Scientist: The target is shikimate kinase from Bacillaceae, and the binder is a 63-residue minibinder.

Target sequence: MTDKEKNIYLIGFMGVGKTTIGKQLAEKLNKIFIDLDEYIESKEQRSIKEIFSNNGEVFFRQLESDGLQKLKNESAIIATGGGIVENEQNVNVMKQTGVVIFLNAPFHVLLDRIKHDQSRPLTKGGENGLYKRYYDRLPHYHLAHVHFDTSEQTPDQVCHQIIHHLMYREAEK

Starting binder: MDEDDYEYLLRLVKKILKYLMEILKSLAKGDPSINSDTFERFVFFVRMLIRKVEKLIEEEKKQ

In silico complex, binder last:
């Protein structure tokens, strides 16, 4: 199976643009876009917030791992939650079943986007909690096959770079 | 509705029909063990299609 027939996974911290870039990438590559958190919510028939409140984070992380396994052969663009990389087995599954792309931006850019998103108030712990979470996850994000910075580029420019990389990767095989 | 929206809807419908056919084949054989993963994915993609269609209908009303 070629990389064109495998999934493309987008990992990265909240606010980095996974959904916007993922949807545009899916259009350009003629693929379906899937948000893994949306898949989990559809299966559970409740929000991620409700799952955390009623069953806790460990239960949610199990749903994430389960969802990856169920979607591994979809040949889709899959945007993942920012915490999916905290279980390294998830990164291994993604790398075995597709191409893993880390979308990144400097923390101050991410923080600014999060603060200006009126639908997403600051998480528990405020800015310090976000800072710690970002830097704790960063080594895990770097386990991806490749990374791209989103801070000073349009979504279209980032998609073009991703597509160019995918073509190069296919040619090297 | 533009060409990109049309192409996307066709991809969704194709996926939904693929999973529907897998489900129907299991039922026709009298196999009681319908794969729950197949059904779950079918339901998810049907919901995605409904949301996309509703959004496009709302956009057409504004135009």
């Amino acid at each position: 199976m070629t990389d064109k027939e495998k999934n493309i996974y987008l990992i990265g911290f909240m606010g980095v643009g996974k959904t916007t870039i993922g949807k545009q990438l899916a259009e350009k590559l003629n693929k379906i876009f899937i948000d893994l958190d949306e898949y989990i919510e559809s299966k559970e028939q409740r929000s991620i917030k409700e799952i955390f409140s009623n069953n806790g984070e460990v239960f949610f992380r199990q749903l994430e791992s389960d969802g990856l396994q169920k979607l591994k052969n979809e040949s889709a663009i899959i945007a993942t939650g920012g915490g999916i990389v905290e279980n390294e087995q998830n990164v291994n599954v993604m790398k075995q079943t597709g191409v893993v792309i880390f979308l990144n931006a400097p923390f101050h850019v991410l923080l600014d986007r999060i603060k200006h998103d009126q639908s997403r108030p600051l998480t528990k712990g405020g800015e310090n909690g976000l800072y710690k979470r970002y830097y704790d996850r960063l080594p895990h994000y770097h386990l991806a096959h490749v990374h791209f910075d989103t801070s000073e580029q349009t979504p279209d420019q980032v998609c073009h770079q991703i597509i160019h990389h995918l073509m190069y990767r296919e040619a090297e095989k | 509705m533009d060409e990109d929206d049309y192409e996307y809807l066709l991809r969704l419908v194709k996926k939904i029909l693929k999973y529907l056919m897998e489900i129907l084949k299991s039922l026709a054989k009298g196999d009681p063990s319908i794969n729950s993963d197949t059904f779950e994915r079918f339901v998810f993609f049907v919901r995605m299609l409904i949301r996309k269609v509703e959004k496009l209908i709302e956009e057409e009303k504004k135009q």

Which part of the target is the site?

Colleague: It takes in the target's strand residues F33 and I34, loop residues N30, K31, I32 and E74, and helix residues E27, E38, Y39, S42, K43, K70 and L71. Every structure here, and every gain, loss or tie, is computed rather than measured.

Scientist: Call the best design so far the parent. Is Y8F+Y19F+D37P likely to gain or lose affinity?

Colleague: Likely to lose it. The swaps remove two hydroxyls from the binder's first helix and replace an acid with proline in its second. Neither this variant nor the start can be placed reliably on the target, so contacts offer no explanation.

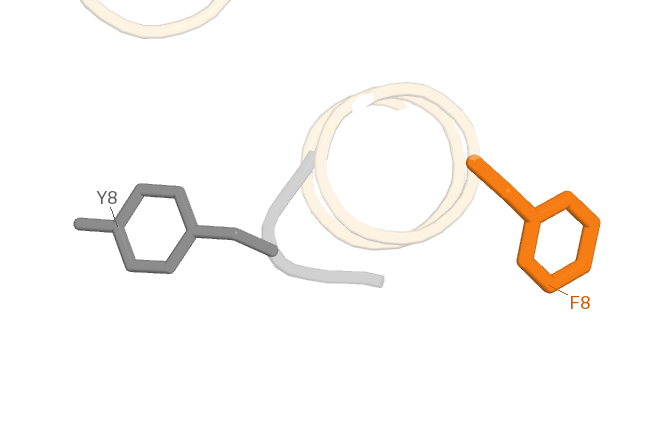
Y8F, with the old binder laid onto the new pose and no target residue near enough to draw; close-ups show old side chains gray, new ones orange and target residues blue. The close-ups each come from a single predicted structure, whose polar contacts are dashed; the discussion ignores those that don't recur across predictions.

Scientist: Would R11K+F44W tighten or loosen the grip?

Colleague: Loosen it, by prediction. Position 11 in the first helix stays positive, and position 44 in the second gets a larger ring. There is still no dependable pose to interpret.

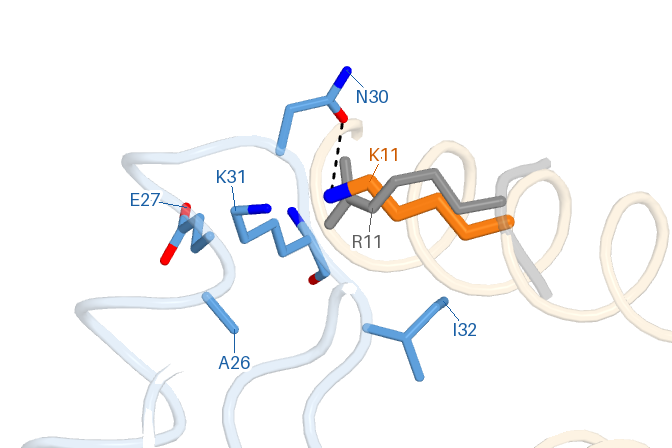
R11K beside target residues N30, K31 and I32.

Scientist: Does binding get worse or better with R41L+R51K+E60I?

Colleague: Far better, most likely, and this becomes the parent. A well-defined pose appears. Along the second helix, L41 rests against target E74, K51 grazes target E38, and I60 makes no lasting contact. Removing R41 may ease repulsion from target K70, but no swap can be credited alone.

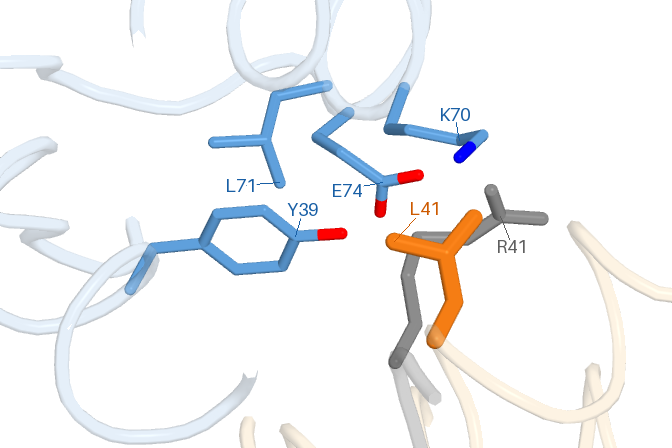
R41L with target Y39, K70, L71 and E74.

Scientist: Will D4A+R47Y+I50T let the binder engage more strongly?

Colleague: Yes, it is predicted to, and it becomes the parent. Binder D4 sits near the like-charged target E27, whereas A4 packs there without repulsion. Binder R47 hydrogen-bonds to target S42; Y47 instead bonds to target E38 and lies against both. Position 50 stays off the interface. Elsewhere, binder F45 meets target I32 and binder K51 gains a salt bridge to target E38, while binder L41 leaves target E74.

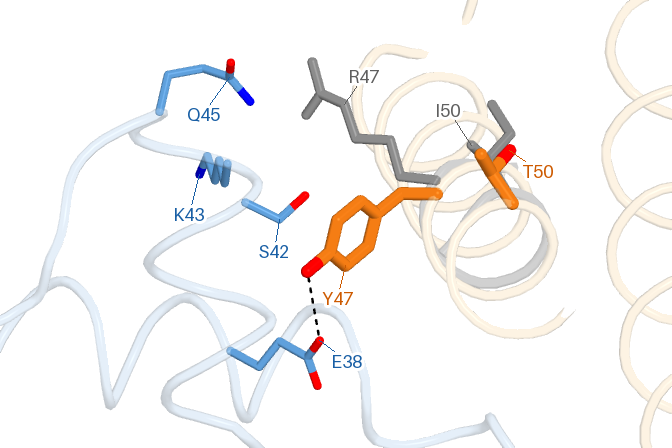
R47Y+I50T with target E38, S42, K43 and Q45.

Scientist: Does V13T+L20G+I23T retain, exceed or fall short of the parent's binding?

Colleague: It roughly retains it in the model, so the parent stays. These first-helix positions have no steady hold on the target before or after. Binder Y8 gains a hydrogen bond to the backbone of target F33, while binder A4 parts from target E27.

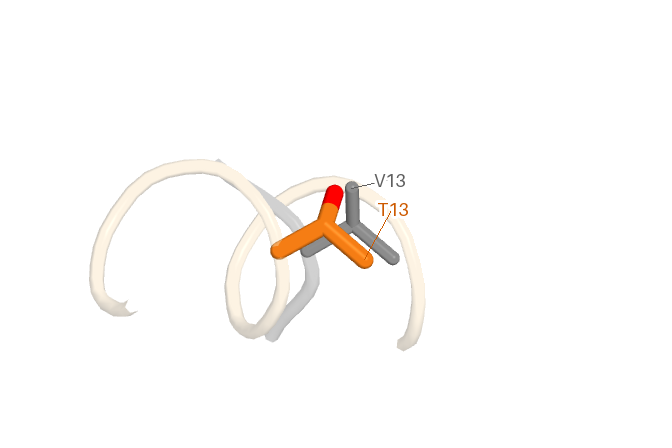
V13T, with no target residue close enough to draw.

Scientist: Is L12Q+E40Q+Y47H likely to gain or lose affinity?

Colleague: Likely to lose a great deal, and the pose becomes uncertain. In the parent, L12 covers target I32, E40 forms salt bridges with target K43 and K70, and Y47 bonds to target E38. The swaps disturb hydrophobic packing, charge pairing and a hydrogen bond together, so any of them could matter.

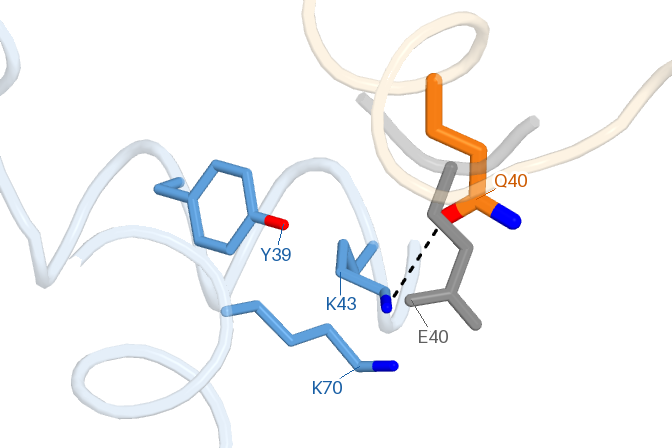
E40Q with target Y39, K43 and K70.

Scientist: Would L10Q+Y19H tighten or loosen the grip?

Colleague: Loosen it, as modelled. Binder H19 keeps the tyrosine's hydrogen bond to target E74, and position 10 remains off the interface. Binder F45 loses its packing against target I32, however, which suggests an indirect effect on how the helices sit.

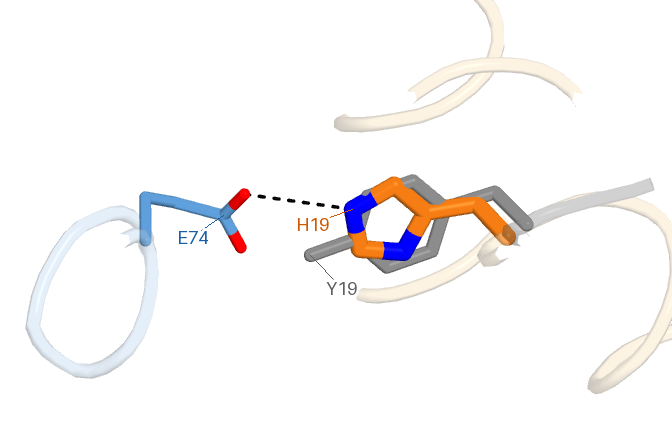
Y19H beside target E74.

Scientist: Is binding worse or better with L20G+V43S?

Colleague: Better, most likely, making this the parent. Neither position, one in each helix, steadily touches the target before or after. Binder Y8 gains the backbone bond to target F33, while binder K55 approaches the like-charged target K23. That bond also appears in the neutral variant carrying L20G, so contacts don't fully explain the gain.

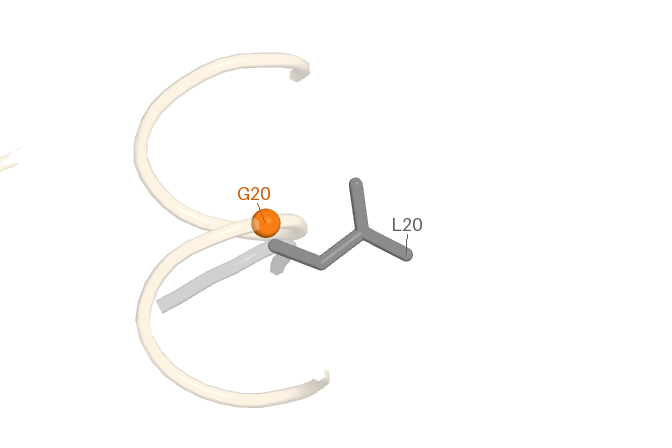
L20G, with no target residue within drawing range.

Scientist: Will R11N+F44Y+F45L engage the target more strongly?

Colleague: No, far less strongly by prediction, with no reliable pose. The parent's R11 lies along target N30, K31 and I32. Its F44 fits against target I34, Y39 and S42, and its F45 against target I32, I34 and E74. Shortening two side chains and adding a hydroxyl to the other plausibly spoils that fit.

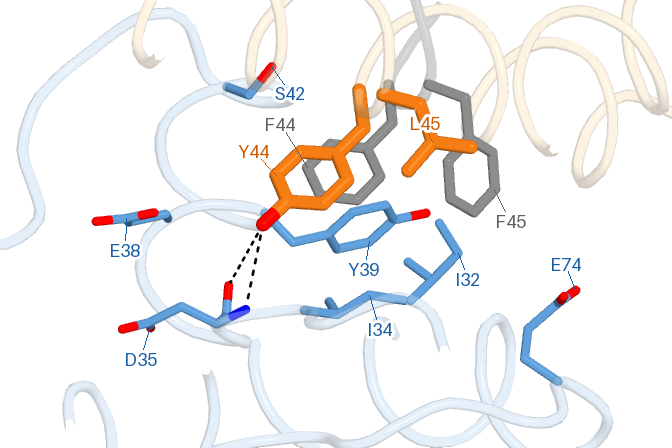
F44Y+F45L with target I32, I34, Y39, S42 and E74.

Scientist: Does E7N+R11L+F44S match, exceed or fall short of the parent?

Colleague: Its computed binding falls far short, and its placement is unclear. Binder E7 only brushes target N30, whereas binder R11 and F44 pack broadly. Serine probably cannot fill the ring's space over target I34 and Y39, though that swap isn't isolated.

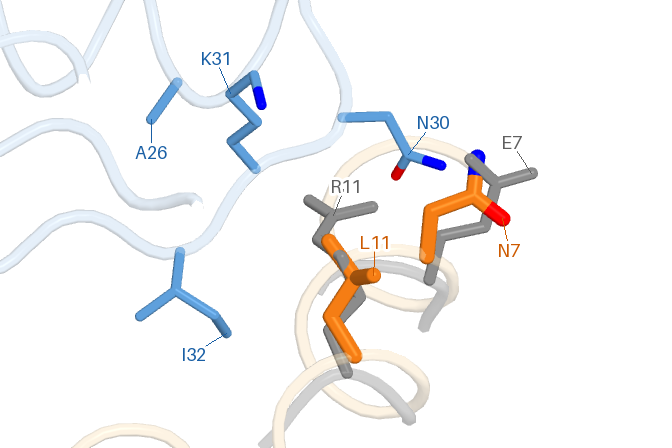
R11L+E7N with target A26, N30, K31 and I32.

Scientist: Should Y19A+D37N+E40R gain or lose affinity?

Colleague: It is expected to lose heavily, with no settled pose. The parent's Y19 bonds to target E74, and its D37 and E40 both form salt bridges with target K70. Alanine cannot make that bond, asparagine lacks the charge, and arginine would face positive lysines.

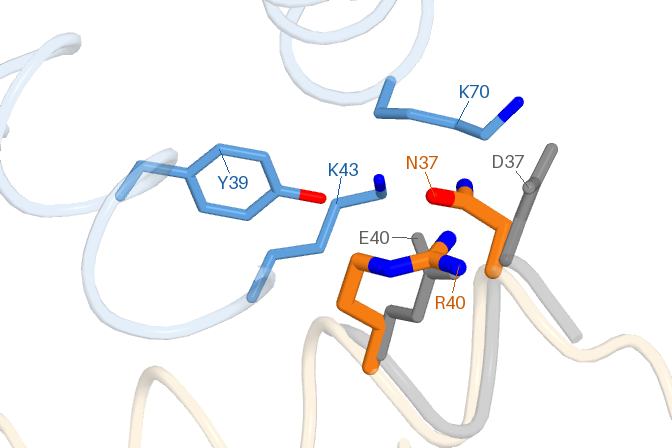
E40R+D37N with target Y39, K43 and K70.

Scientist: Would R11L+Y19N+F45H tighten or loosen the hold?

Colleague: Loosen it, the prediction says. Binder L11 covers the same target loop as arginine, but N19 no longer reaches target E74. Binder H45 bonds to that glutamate while giving up phenylalanine's packing on target I32 and I34. Binder M48 picks up target I32, and binder K51 loses its bridge to target E38. The new contacts apparently don't repay the losses.

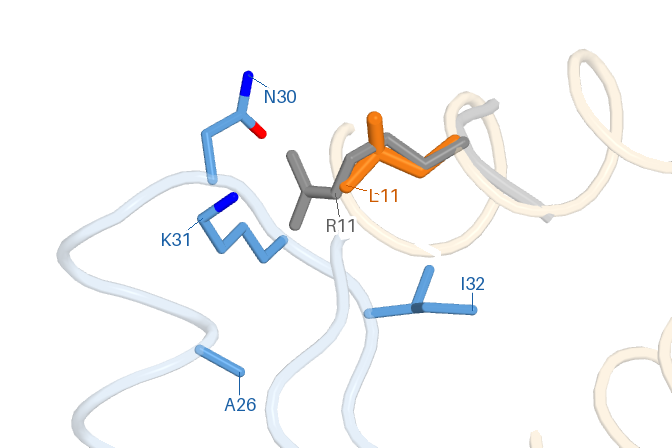
R11L with target A26, N30, K31 and I32.

Scientist: Does binding get worse or better with R11I+D37W+M48L?

Colleague: Worse, most likely. Binder I11 keeps target K31 and I32 but loses N30. Binder W37 still leans on target K70, without the salt bridge, which may be costly. Where binder M48 packs against target I34, leucine only skims target F33, I34 and E38. A like-charge pairing appears between binder D2 and target E27, as the one at binder K55 disappears.

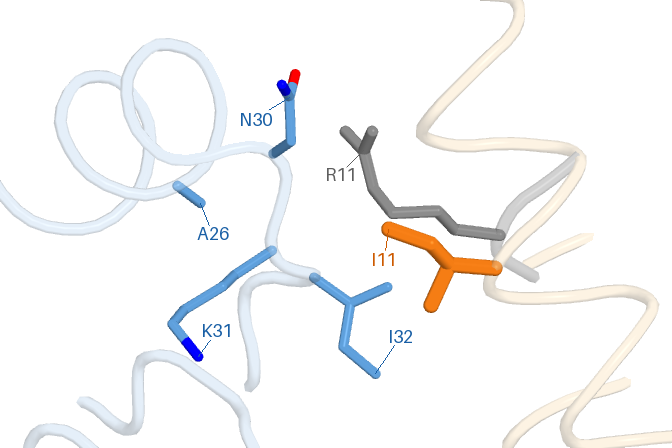
R11I with target A26, N30, K31 and I32.

Scientist: Will K15R+E40K+F45L make the binder engage more strongly?

Colleague: No, much less strongly in the model, and no pose is trustworthy. The parent's K15 lies across target I32 and holds target E74 through a salt bridge and a backbone hydrogen bond. Arginine keeps the charge but alters the shape. Binder K40 probably repels target K70, and L45 offers the target's isoleucines less surface than phenylalanine.

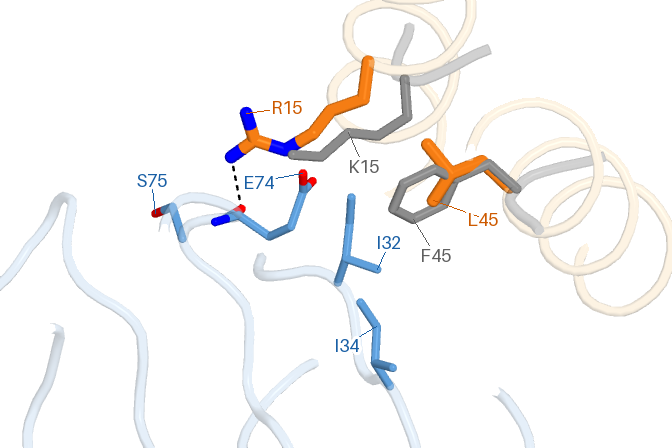
K15R+F45L with target I32, I34, E74 and S75.

Scientist: Does L12K+Y19H retain, exceed or fall short of the parent's binding?

Colleague: It is predicted to fall far short, losing a clear pose. Lysine puts a charge where binder L12 meets the hydrophobic target I32, and histidine shortens the side chain reaching target E74. The earlier Y19H variant keeps its pose, which casts suspicion on L12K, although the backgrounds differ.

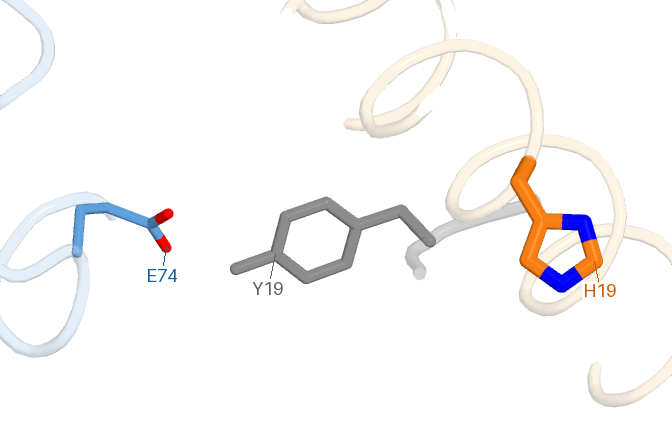
Y19H near target E74, with the variant laid onto the parent's pose.

Scientist: Is K15F+F45Y+Y47F likely to gain or lose affinity?

Colleague: Likely to lose a lot. Binder F15 still covers target I32 but drops lysine's bonds to target E74. Binder Y45 trades its packing for a hydrogen bond to that glutamate. Binder F47 stays against target E38 and S42 but loses its hydrogen bond. New contacts from binder R11 to target N30 and binder L41 to target E74 seem too little to compensate.

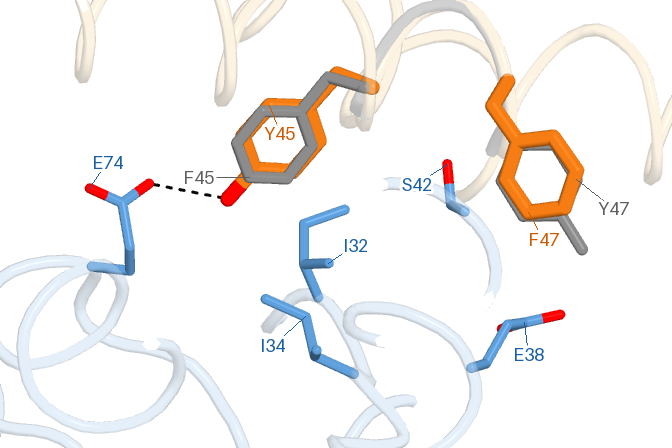
F45Y+Y47F with target I32, I34, E38, S42 and E74.

Scientist: Would Y8H+E40Q+F44M tighten or loosen the grip?

Colleague: Loosen it sharply, as computed, leaving the pose unresolved. The parent's Y8 rests on target I32 and bonds to the backbone of target F33, which histidine may not reach. Binder Q40 cannot form the salt bridge to target K70, and M44 lacks the flat ring that fits against target I34 and Y39. Their shares can't be separated.

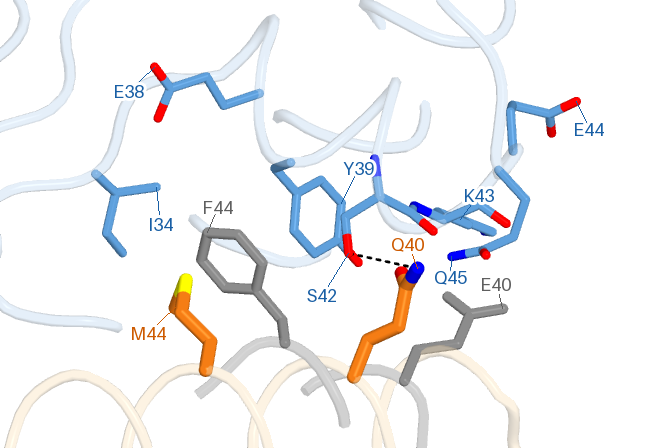
E40Q+F44M with target I34, Y39, S42 and K43.

Scientist: Is binding worse or better with A28K+I34A+M48L?

Colleague: Better, most likely, so these swaps are kept. Binder positions 28 and 34 have no steady target contact either way. Position 48 goes from packing against target I34 to lightly touching target I32, F33 and E38. Contacts don't explain the gain, and M48L also occurs in a losing variant.

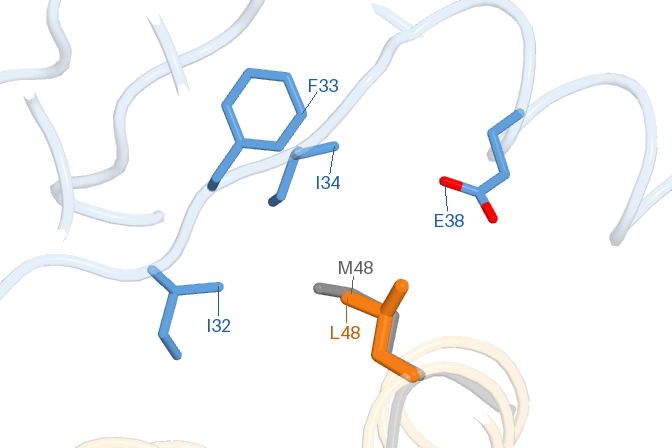
M48L with target I32, F33, I34 and E38.

Scientist: Which design is best overall?

Colleague: That one, carrying D4A+L20G+A28K+I34A+R41L+V43S+R47Y+M48L+I50T+R51K+E60I. It is predicted to bind far better than the start, with a confidently modelled interface.

Final binder: MDEADYEYLLRLVKKILKYGMEILKSLKKGDPSANSDTFELFSFFVYLLTKKVEKLIEEIKKQ

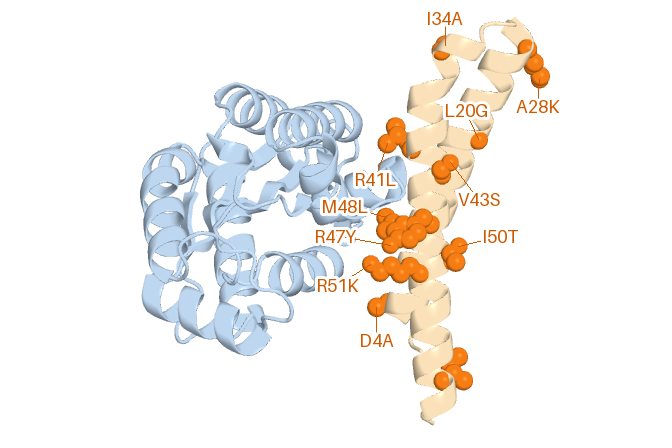
The whole final complex, with the target pale blue, the binder pale orange and side chains that differ from the start as orange spheres.

Scientist: What does this target want from a binder?

Colleague: The predictions favor a hydrophobic center ringed by matched polar groups. On the binder's first helix, Y8, L12 and the long side chains of R11 and K15 cover target I32, with Y8 and R11 also bonding to the target's backbone. On the second, F44 and F45 cover target I34 and its surroundings.

At the rim, they favor acids at binder 37 and 40 for target K70, lysine at 15 and tyrosine at 19 for target E74, and tyrosine at 47 and lysine at 51 for target E38.

They disfavor variants that make binder 12 polar, remove or reverse the charge at 37 or 40, replace either central phenylalanine, or strip the groups bonding to target E38 and E74. Because the swaps come in groups, each preference is an inference, and positions away from the interface can matter too.